Mutating a nanobody against pyridoxal kinase

The surface this nanobody covers on pyridoxal kinase from Gammaproteobacteria is made of short helices and their neighboring loops, with aliphatic and aromatic side chains lying among charged ones. Every structure here is a prediction, and every change in binding is a computed estimate rather than a measurement.

Target sequence: MSRRAWSHFFVDDAIQLADMMGPNLYELGVLTGRQLRSFDEVVEAARQLVSWGVKKVLVKHLGDCSRDKQAFEMLLVTPEQTLHIARPLYTFAKMPVGVGDLICSVMLASLLNGYEDKQALERTTSVVDAVMRLTKEHDSYELRLIDARHQIMDPQVRYQATVI

Starting nanobody: QVQLQESGGGLVQAGGSLRLSCAASGNPYFLRLMGWYRQAPGKEREFVAAINIGGRTDYADSVKGRFTISRDNAKNTVYLQMNSLKPEDTAVYYCASILAFYWGQGTQVTVSS

In silico complex, binder last:
Amino acid sequence: MSRRAWSHFFVDDAIQLADMMGPNLYELGVLTGRQLRSFDEVVEAARQLVSWGVKKVLVKHLGDCSRDKQAFEMLLVTPEQTLHIARPLYTFAKMPVGVGDLICSVMLASLLNGYEDKQALERTTSVVDAVMRLTKEHDSYELRLIDARHQIMDPQVRYQATVI
Amino acid sequence: QVQLQESGGGLVQAGGSLRLSCAASGNPYFLRLMGWYRQAPGKEREFVAAINIGGRTDYADSVKGRFTISRDNAKNTVYLQMNSLKPEDTAVYYCASILAFYWGQGTQVTVSS
């Protein structure tokens, strides 16, 4: 029996409120029937979903398909453009839960507040970077949202997306 | 909030045809982009075909020209017409709501030589 891969309610909200799918690499590969081994293959798979009528595809972590293996990279793909962004990759002894949900929630909030795709992606990347950095500094299993509250409420945009 | 029920699978000789059906219900938003996937024993699930609410279709290369996906929006039913079947098409076939990342229980298709 198949089960929903999107088990968290914020992912469903992104799909319904912003027409945005937020797949990880596994989900993207399954949906498109592709083995995703390179940056270009991830871009092509995300564009395939858009060709089927999906308005926005946020690939939440390129992982081993990243251009830079020491970066955390994302794509936002629409019919109009493909945006790429990178931030520092933080490593943890035990990975904090909820990073994908945080990414989708901040992106959704940014789009609903009227930010254009590029600015929304840059804002999201900077907010998530601040949360991950503070979580790493506390050596925490839990995301340090309260400690990052100023960066969430008034982010300093530190990373620029590029059109590719 | 999506329910998918596949039917129409069975045993067929190579060169034969089958028509699969997928009865869908639930939140209409998640029925806007539907697909068929298949999984043969010992292999990963693979994409077969997709269709959106407007009738645009896409196919895996291995089935182009032999398989046709269609939908009846009044009945919320998605079909897969499979012609010129080959033993390599033997698999469990799953109907999918692509936007929900959700599959039905599947229906077995077995193609004998």

Numbering runs sequentially along each chain, not by an antibody scheme. Mutations are always in the binder, and each design is made from and compared with the best so far, the incumbent.

Design 1 is Asp58→Gly/Ala100→Pro. Asp58, in CDR2, lies against target Trp52 and hydrogen-bonds to it, while Ala100, in CDR3, only grazes target Arg4 and Trp6. The pair is computed to be strongly unfavorable, and no reliable binding mode emerges. Glycine may leave the tryptophan uncovered, and proline may distort CDR3.

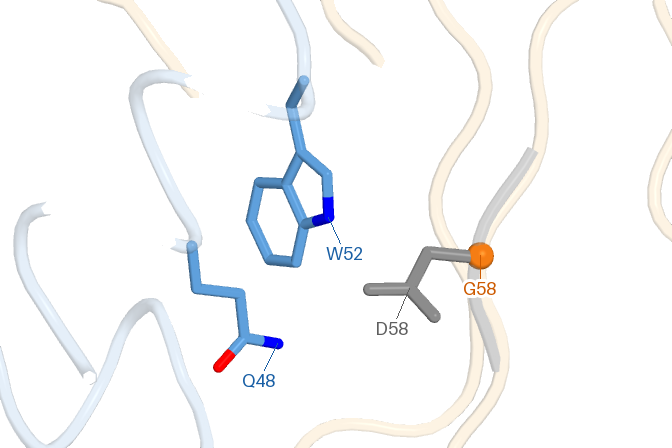
Asp58→Gly overlaid on the incumbent's pose near target Gln48 and Trp52, with the old side chain gray, the new orange and target residues blue. Dashes in these pictures mark polar contacts in a single prediction; the description keeps to bonds found in a majority of the models.

Design 2 makes Tyr29→Met/Ala50→Val/Arg56→Lys. Tyr29, in CDR1, rests on target Ile15 and Gln16 and hydrogen-bonds to Asp19 and the Ile15 backbone. In CDR2, Ala50 touches target Trp52 and Arg56 bonds to the target's Ser51 backbone. The computed effect is very unfavorable. With the pose uncertain, lost hydrogen bonds and crowding by valine are both possible causes.

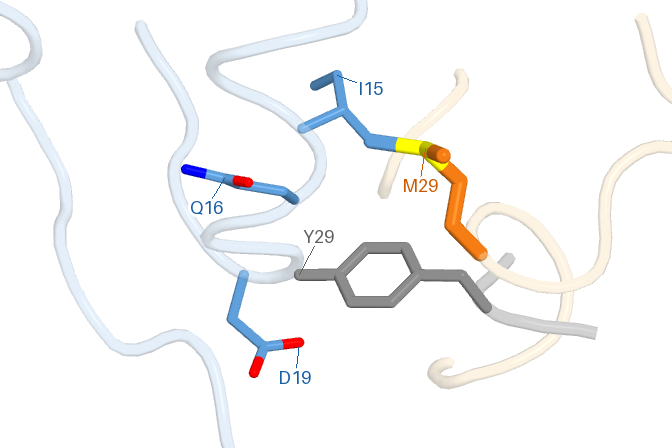
Tyr29→Met beside target Ile15, Gln16 and Asp19.

Design 3, Arg56→Ser/Asp58→Gly, changes the residues that hydrogen-bond to target Ser51 and Trp52. It is computed to be highly unfavorable and has no dependable pose. Shortening both side chains probably leaves CDR2 too little grip on this helix.

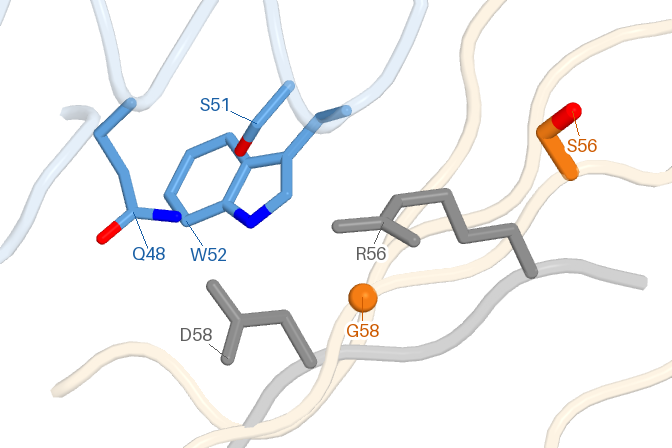
Arg56→Ser/Asp58→Gly near target Gln48, Ser51 and Trp52.

In design 4, Phe30→Asp/Arg56→Thr replaces a CDR1 ring lying on target Ile15 and Gln16, along with the arginine that reaches Ser51. The calculation finds this unfavorable. The binder's placement is unclear, but giving up contacts in two loops at once may be the cost.

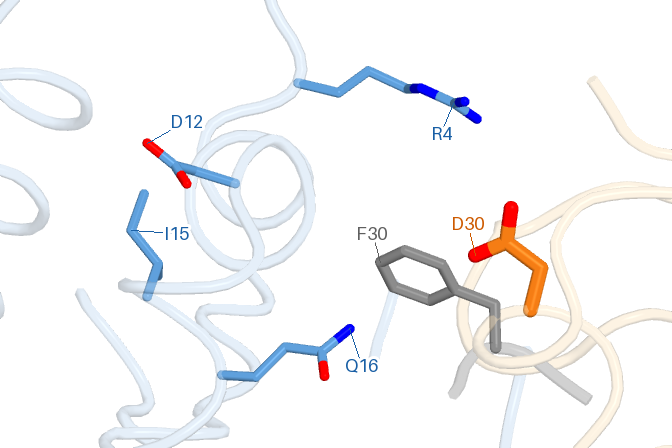
Phe30→Asp among target Arg4, Asp12, Ile15 and Gln16.

Design 5 is Tyr29→His/Phe101→Tyr. Tyr29 spans target Ile15, Gln16 and Asp19, and Phe101, in CDR3, sits against target Trp6, Glu27, Val30 and Leu31. The pair is computed to be favorable and becomes the incumbent. His29 keeps the Ile15 and Gln16 contacts but not the Asp19 bond, Tyr101 keeps all but Trp6, and binder Asn27 loses its hydrogen bond to target Gln16. These losses leave the gain unexplained.

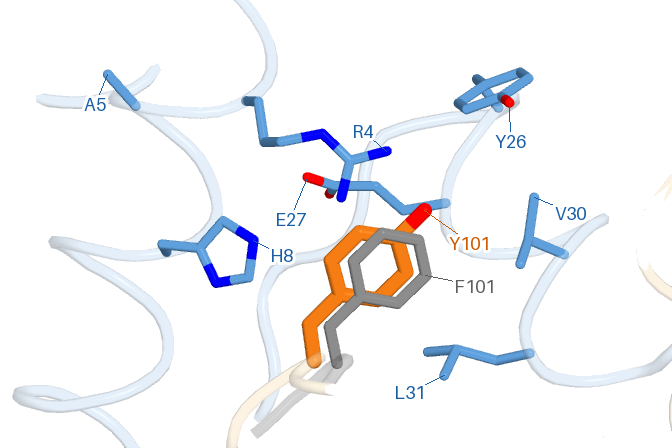
Phe101→Tyr with target Tyr26, Glu27, Val30 and Leu31 among its neighbors.

Design 6 tries Asn27→Gly/Asp58→Leu. Asn27, in CDR1, now just brushes target Gln16, while Asp58 still bonds to Trp52. Here the computed change is unfavorable. Gly27 makes no lasting contact, and Leu58 touches the tryptophan without a hydrogen bond, suggesting that nonpolar contact alone may not suffice there.

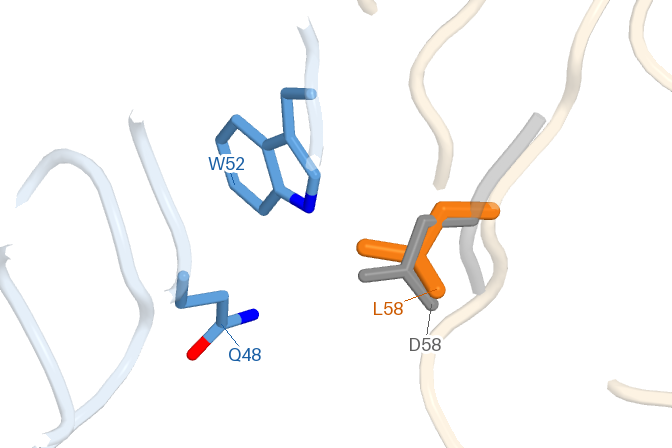
Asp58→Leu next to target Gln48 and Trp52.

Design 7, His29→Val/Phe30→Asp, replaces two rings that lie on target Ile15 and Gln16, with His29 also bonding to the Ile15 backbone and Phe30 reaching target Asp12. It is computed to be favorable, and both mutations are carried forward. The binder repositions: Val29 meets target Ala18, Asp30 skims target Arg3, and binder Arg32 gains a salt bridge to target Asp19, which may explain the improvement. Asp30 also appeared in design 4, so its effect seems to depend on the mutations around it.

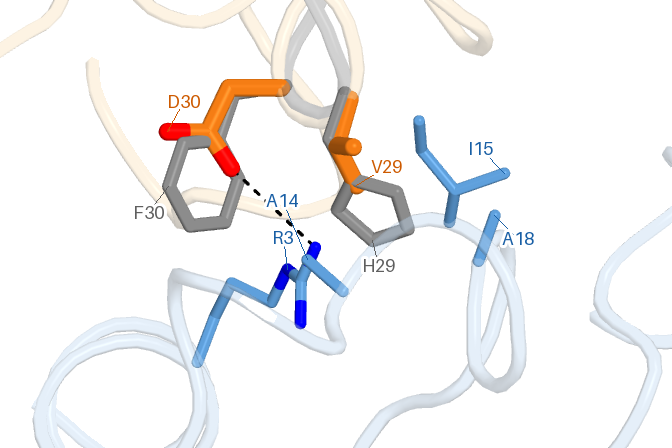
His29→Val/Phe30→Asp, with the old binder overlaid on the new pose, near target Arg3, Ala14, Ile15 and Ala18.

Design 8 combines Val29→Pro/Arg32→Met/Asp58→Gly, whose original residues contact target Ala18, Asp19 and Trp52, respectively. The set is computed to be severely unfavorable and yields no trustworthy pose. Methionine cannot form the salt bridge, though proline and glycine could also be responsible.

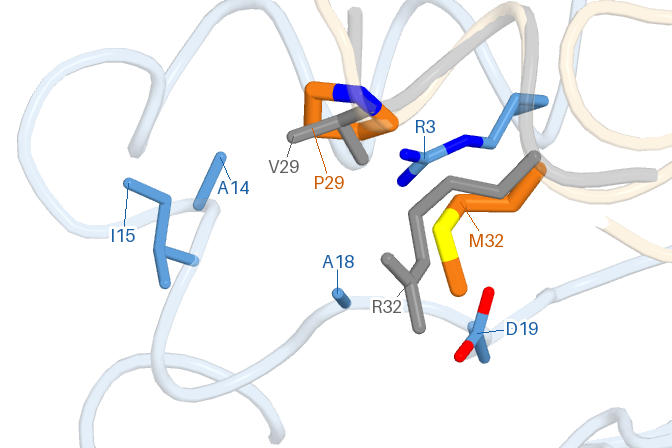
Val29→Pro/Arg32→Met overlaid on the incumbent's pose near target Ala18 and Asp19.

Design 9 is Arg56→Lys/Asp58→Tyr/Leu99→Ile. The first two residues bond to target Ser51 and Trp52, and Leu99, in CDR3, leans on target Asp19 and Met21. Computed to be favorable, this design becomes the incumbent. In an adjusted pose, Lys56 has no stable contact, but Tyr58 takes over the Ser51 backbone bond while lying against Trp52. Ile99 touches target Ile15 and Met21, and its backbone bonds to Trp6. Tyrosine plausibly does two jobs with its ring and hydroxyl, although its share of the gain is not isolated.

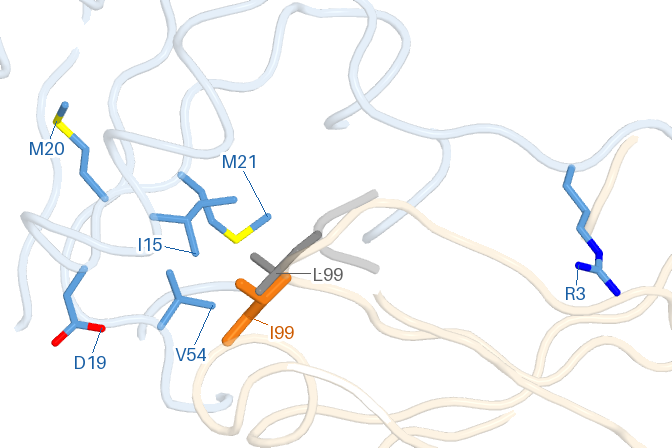
Leu99→Ile among target residues including Ile15, Asp19 and Met21.

Design 10 makes Asn27→Gln/Ala100→Phe. Asn27 now rests on target Gln16, and the Ala100 backbone hydrogen-bonds to target Trp6. The computed result is strongly unfavorable. Gln27 loses contact, and Phe100 meets target Asp12 and Gln16 in place of the Trp6 bond. Binder Ala50 parts from target Trp52, and framework Trp103 from target Leu31, as though the bulky ring levers the nanobody out of position.

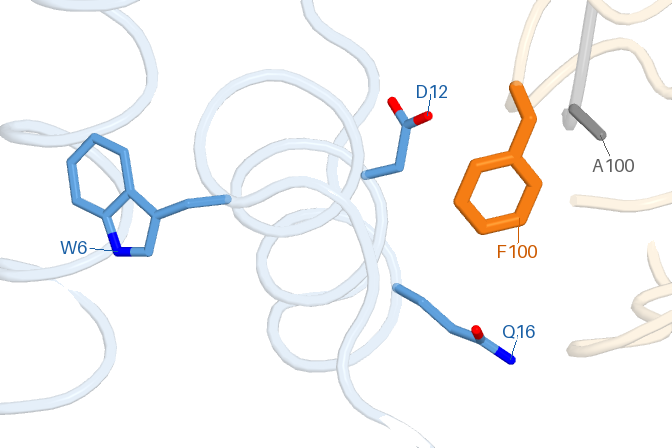
Ala100→Phe with target Trp6, Asp12 and Gln16.

Design 11, Ala50→Ser/Tyr58→Glu/Tyr101→Ser, alters two residues on target Trp52 and the ring that covers target Trp6, Glu27, Val30 and Leu31. It is computed to be markedly unfavorable, with no convincing pose. These polar replacements probably strip too much nonpolar surface from both patches.

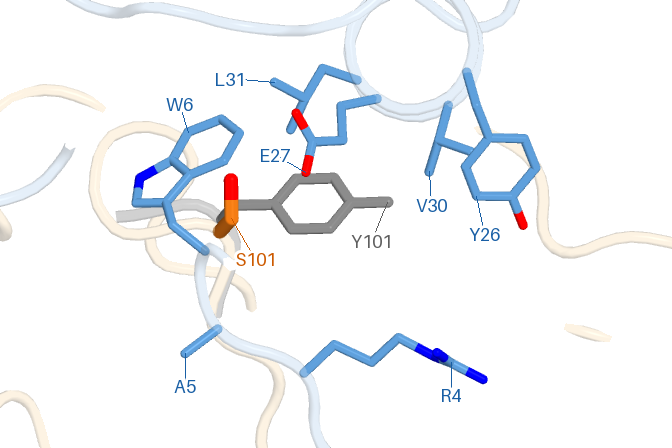
Tyr101→Ser overlaid on the incumbent's pose near target Trp6, Glu27, Val30 and Leu31.

Design 12 is Tyr101→Asp/Tyr102→Asp. Tyr101 lies by target Glu27 and its nonpolar neighbors, while Tyr102 rests on target Arg3 and hydrogen-bonds to it. The calculation rates the pair very unfavorable. As the pose moves, Asp101 sits near the like-charged Glu27, Asp102 fails to engage the arginine, and binder Ile98 leaves target Leu31. Repulsion and lost packing likely add together.

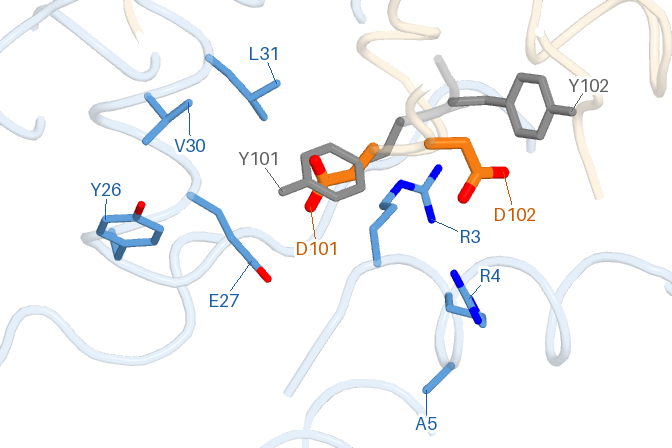
Tyr101→Asp/Tyr102→Asp near target Arg3, Glu27, Val30 and Leu31.

Design 13 introduces Arg32→Gln/Leu33→Trp/Tyr102→Phe. Arg32 pairs with target Asp19 but also lies near the positive Lys55; Leu33, in CDR1, touches target Trp52; and Tyr102 bonds to target Arg3. The trio is computed to be highly unfavorable, and its pose is unresolved. It removes a charge and a hydroxyl that both had partners, and tryptophan may be too large for position 33.

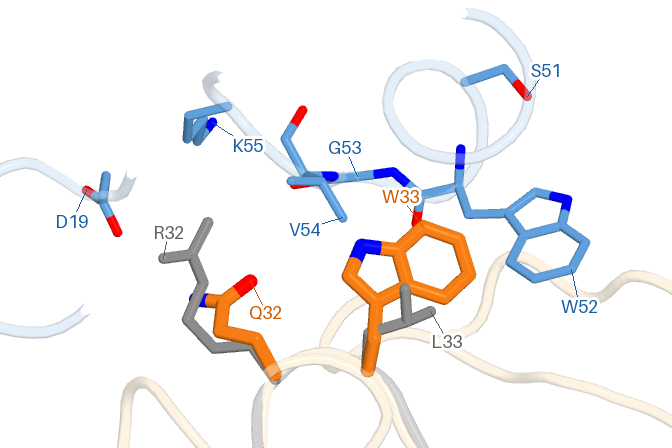
Arg32→Gln/Leu33→Trp overlaid on the incumbent's pose near target Asp19, Trp52 and Lys55.

Design 14 is Asp30→Gln/Tyr101→Arg/Tyr102→His. In the incumbent, Asp30 hydrogen-bonds to target Gln16, and the tyrosines cover the target's Glu27 patch and Arg3. The change is computed to be roughly neutral, so the incumbent stays. In a shifted pose, Gln30 keeps the bond, and Arg101 forms salt bridges with target Asp12 and Glu27 while touching Met21, Pro23 and Leu31. Binder Ile99 gains target Gln16, but His102 loses Arg3 and binder Ile98 loses Leu31. Gains and losses appear to cancel.

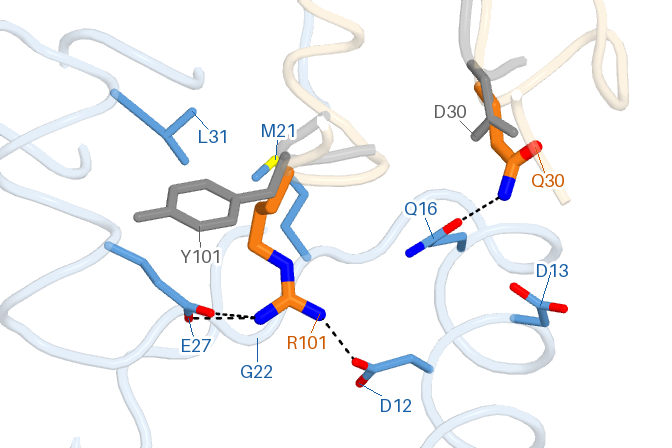
Asp30→Gln/Tyr101→Arg with target residues including Asp12, Gln16 and Glu27.

Design 15 makes Asn27→Gln/Arg32→Gly/Asn52→Asp. Asn27 touches target Gln16, Arg32 pairs with target Asp19, and binder Asn52, in CDR2, bonds to the backbone of target Trp52. The computed outcome is severely unfavorable. None of the new residues holds a contact. Binder Leu33 and Ala50 leave Trp52, Tyr58 loses its Ser51 bond, and Leu33 and Tyr58 slide toward target Gly53. The lost polar contacts probably kept the binder in register.

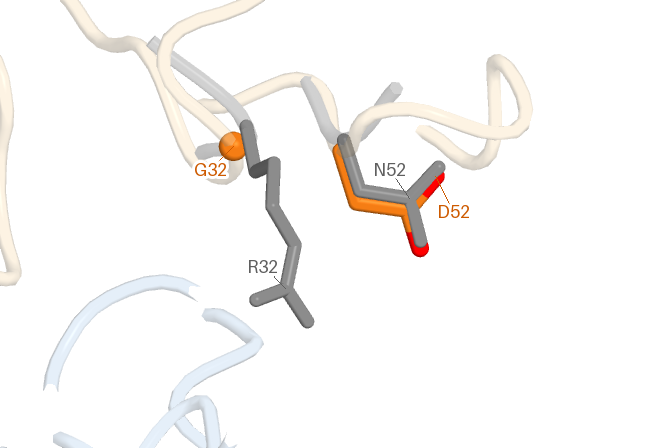
Arg32→Gly/Asn52→Asp, with the old binder overlaid on the new pose and no target residue near enough to draw.

Design 16, Leu33→Tyr/Asn52→Phe/Tyr58→Asp, changes three residues that all contact target Trp52. It is computed to be strongly unfavorable, and no pose can be assigned with confidence. Two new rings may crowd the tryptophan, while Asp58 returns without the Arg56 that once reached target Ser51.

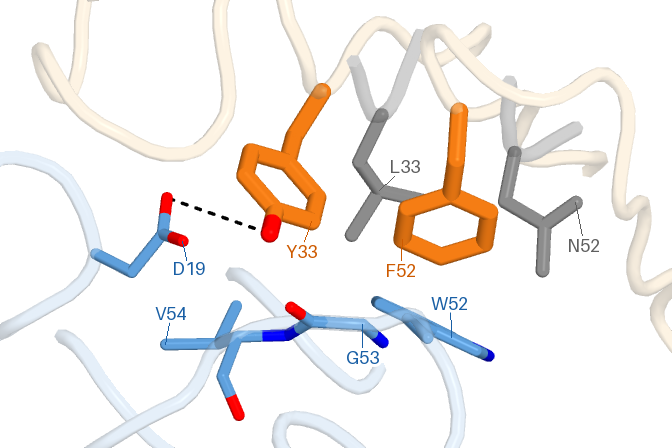
Leu33→Tyr/Asn52→Phe near target Asp19, Trp52, Gly53 and Val54.

Design 17 pairs Leu33→Asp/Tyr102→Val, replacing partners of target Trp52 and Arg3. This proves very unfavorable in the computation and leaves the pose in doubt. A carboxylate is likely a poor substitute for leucine against an indole ring, and valine has no hydroxyl to offer the arginine.

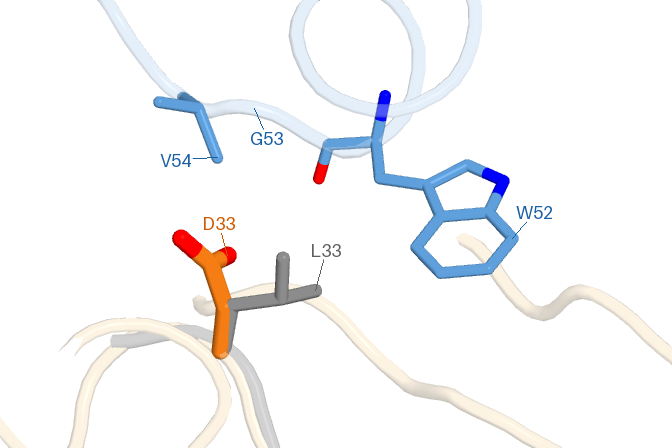
Leu33→Asp overlaid on the incumbent's pose beside target Trp52, Gly53 and Val54.

Design 18 is Tyr58→His/Tyr101→Asp, altering the rings at the target's Ser51–Trp52 and Glu27–Leu31 patches. It is computed to be highly unfavorable. His58 touches and bonds to Trp52 but drops the Ser51 bond. Asp101 gains a backbone bond to target Arg4 yet again lies near Glu27. The binder shifts, its Phe47 meeting target Gly33 and its Trp103 leaving target Leu31. The like-charge pairing is a probable contributor.

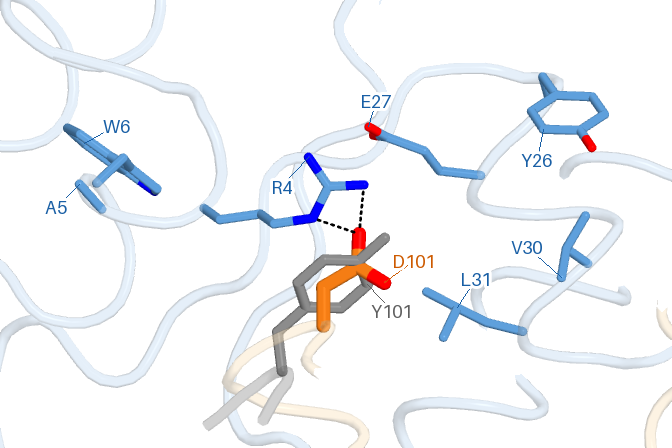
Tyr101→Asp among target residues including Arg4, Glu27 and Leu31.

The best design overall is design 9, which carries Tyr29→Val/Phe30→Asp/Arg56→Lys/Asp58→Tyr/Leu99→Ile/Phe101→Tyr. It is computed to be far more favorable than the starting nanobody, with a confidently predicted interface.

Final sequence: QVQLQESGGGLVQAGGSLRLSCAASGNPVDLRLMGWYRQAPGKEREFVAAINIGGKTYYADSVKGRFTISRDNAKNTVYLQMNSLKPEDTAVYYCASIIAYYWGQGTQVTVSS

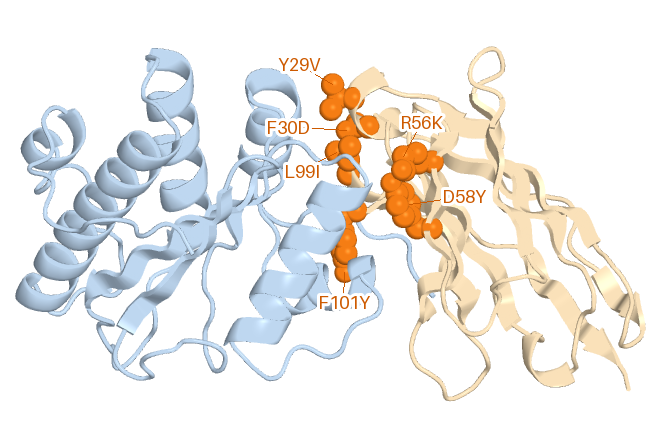
The final complex, with the target pale blue, the binder pale orange and side chains that differ from the start as orange spheres.

The predictions favor a binder that covers two largely nonpolar patches. Target Trp52 is enclosed by binder Leu33, Phe47, Ala50, Ile98 and Tyr58, with Asn52 and Tyr58 bonding to the nearby target backbone. The target's Val30–Leu31 patch takes binder Tyr37, Ile98, Tyr101 and Trp103. Position 101 suits an aromatic ring, and arginine appears tolerable there. Between the patches, the predictions favor aliphatic Ile99 and small Ala100, whose backbones bond to target Trp6. At the edges they favor Arg32 opposite target Asp19, Tyr102 on target Arg3, and a polar residue at 30 for target Gln16.

They disfavor glycine at 58, bulky rings or an acid at 33, proline or phenylalanine at 100, an acid at 101 beside target Glu27, and loss of the positive charge at 32. Because every design changes several residues together, these preferences are inferences from combinations.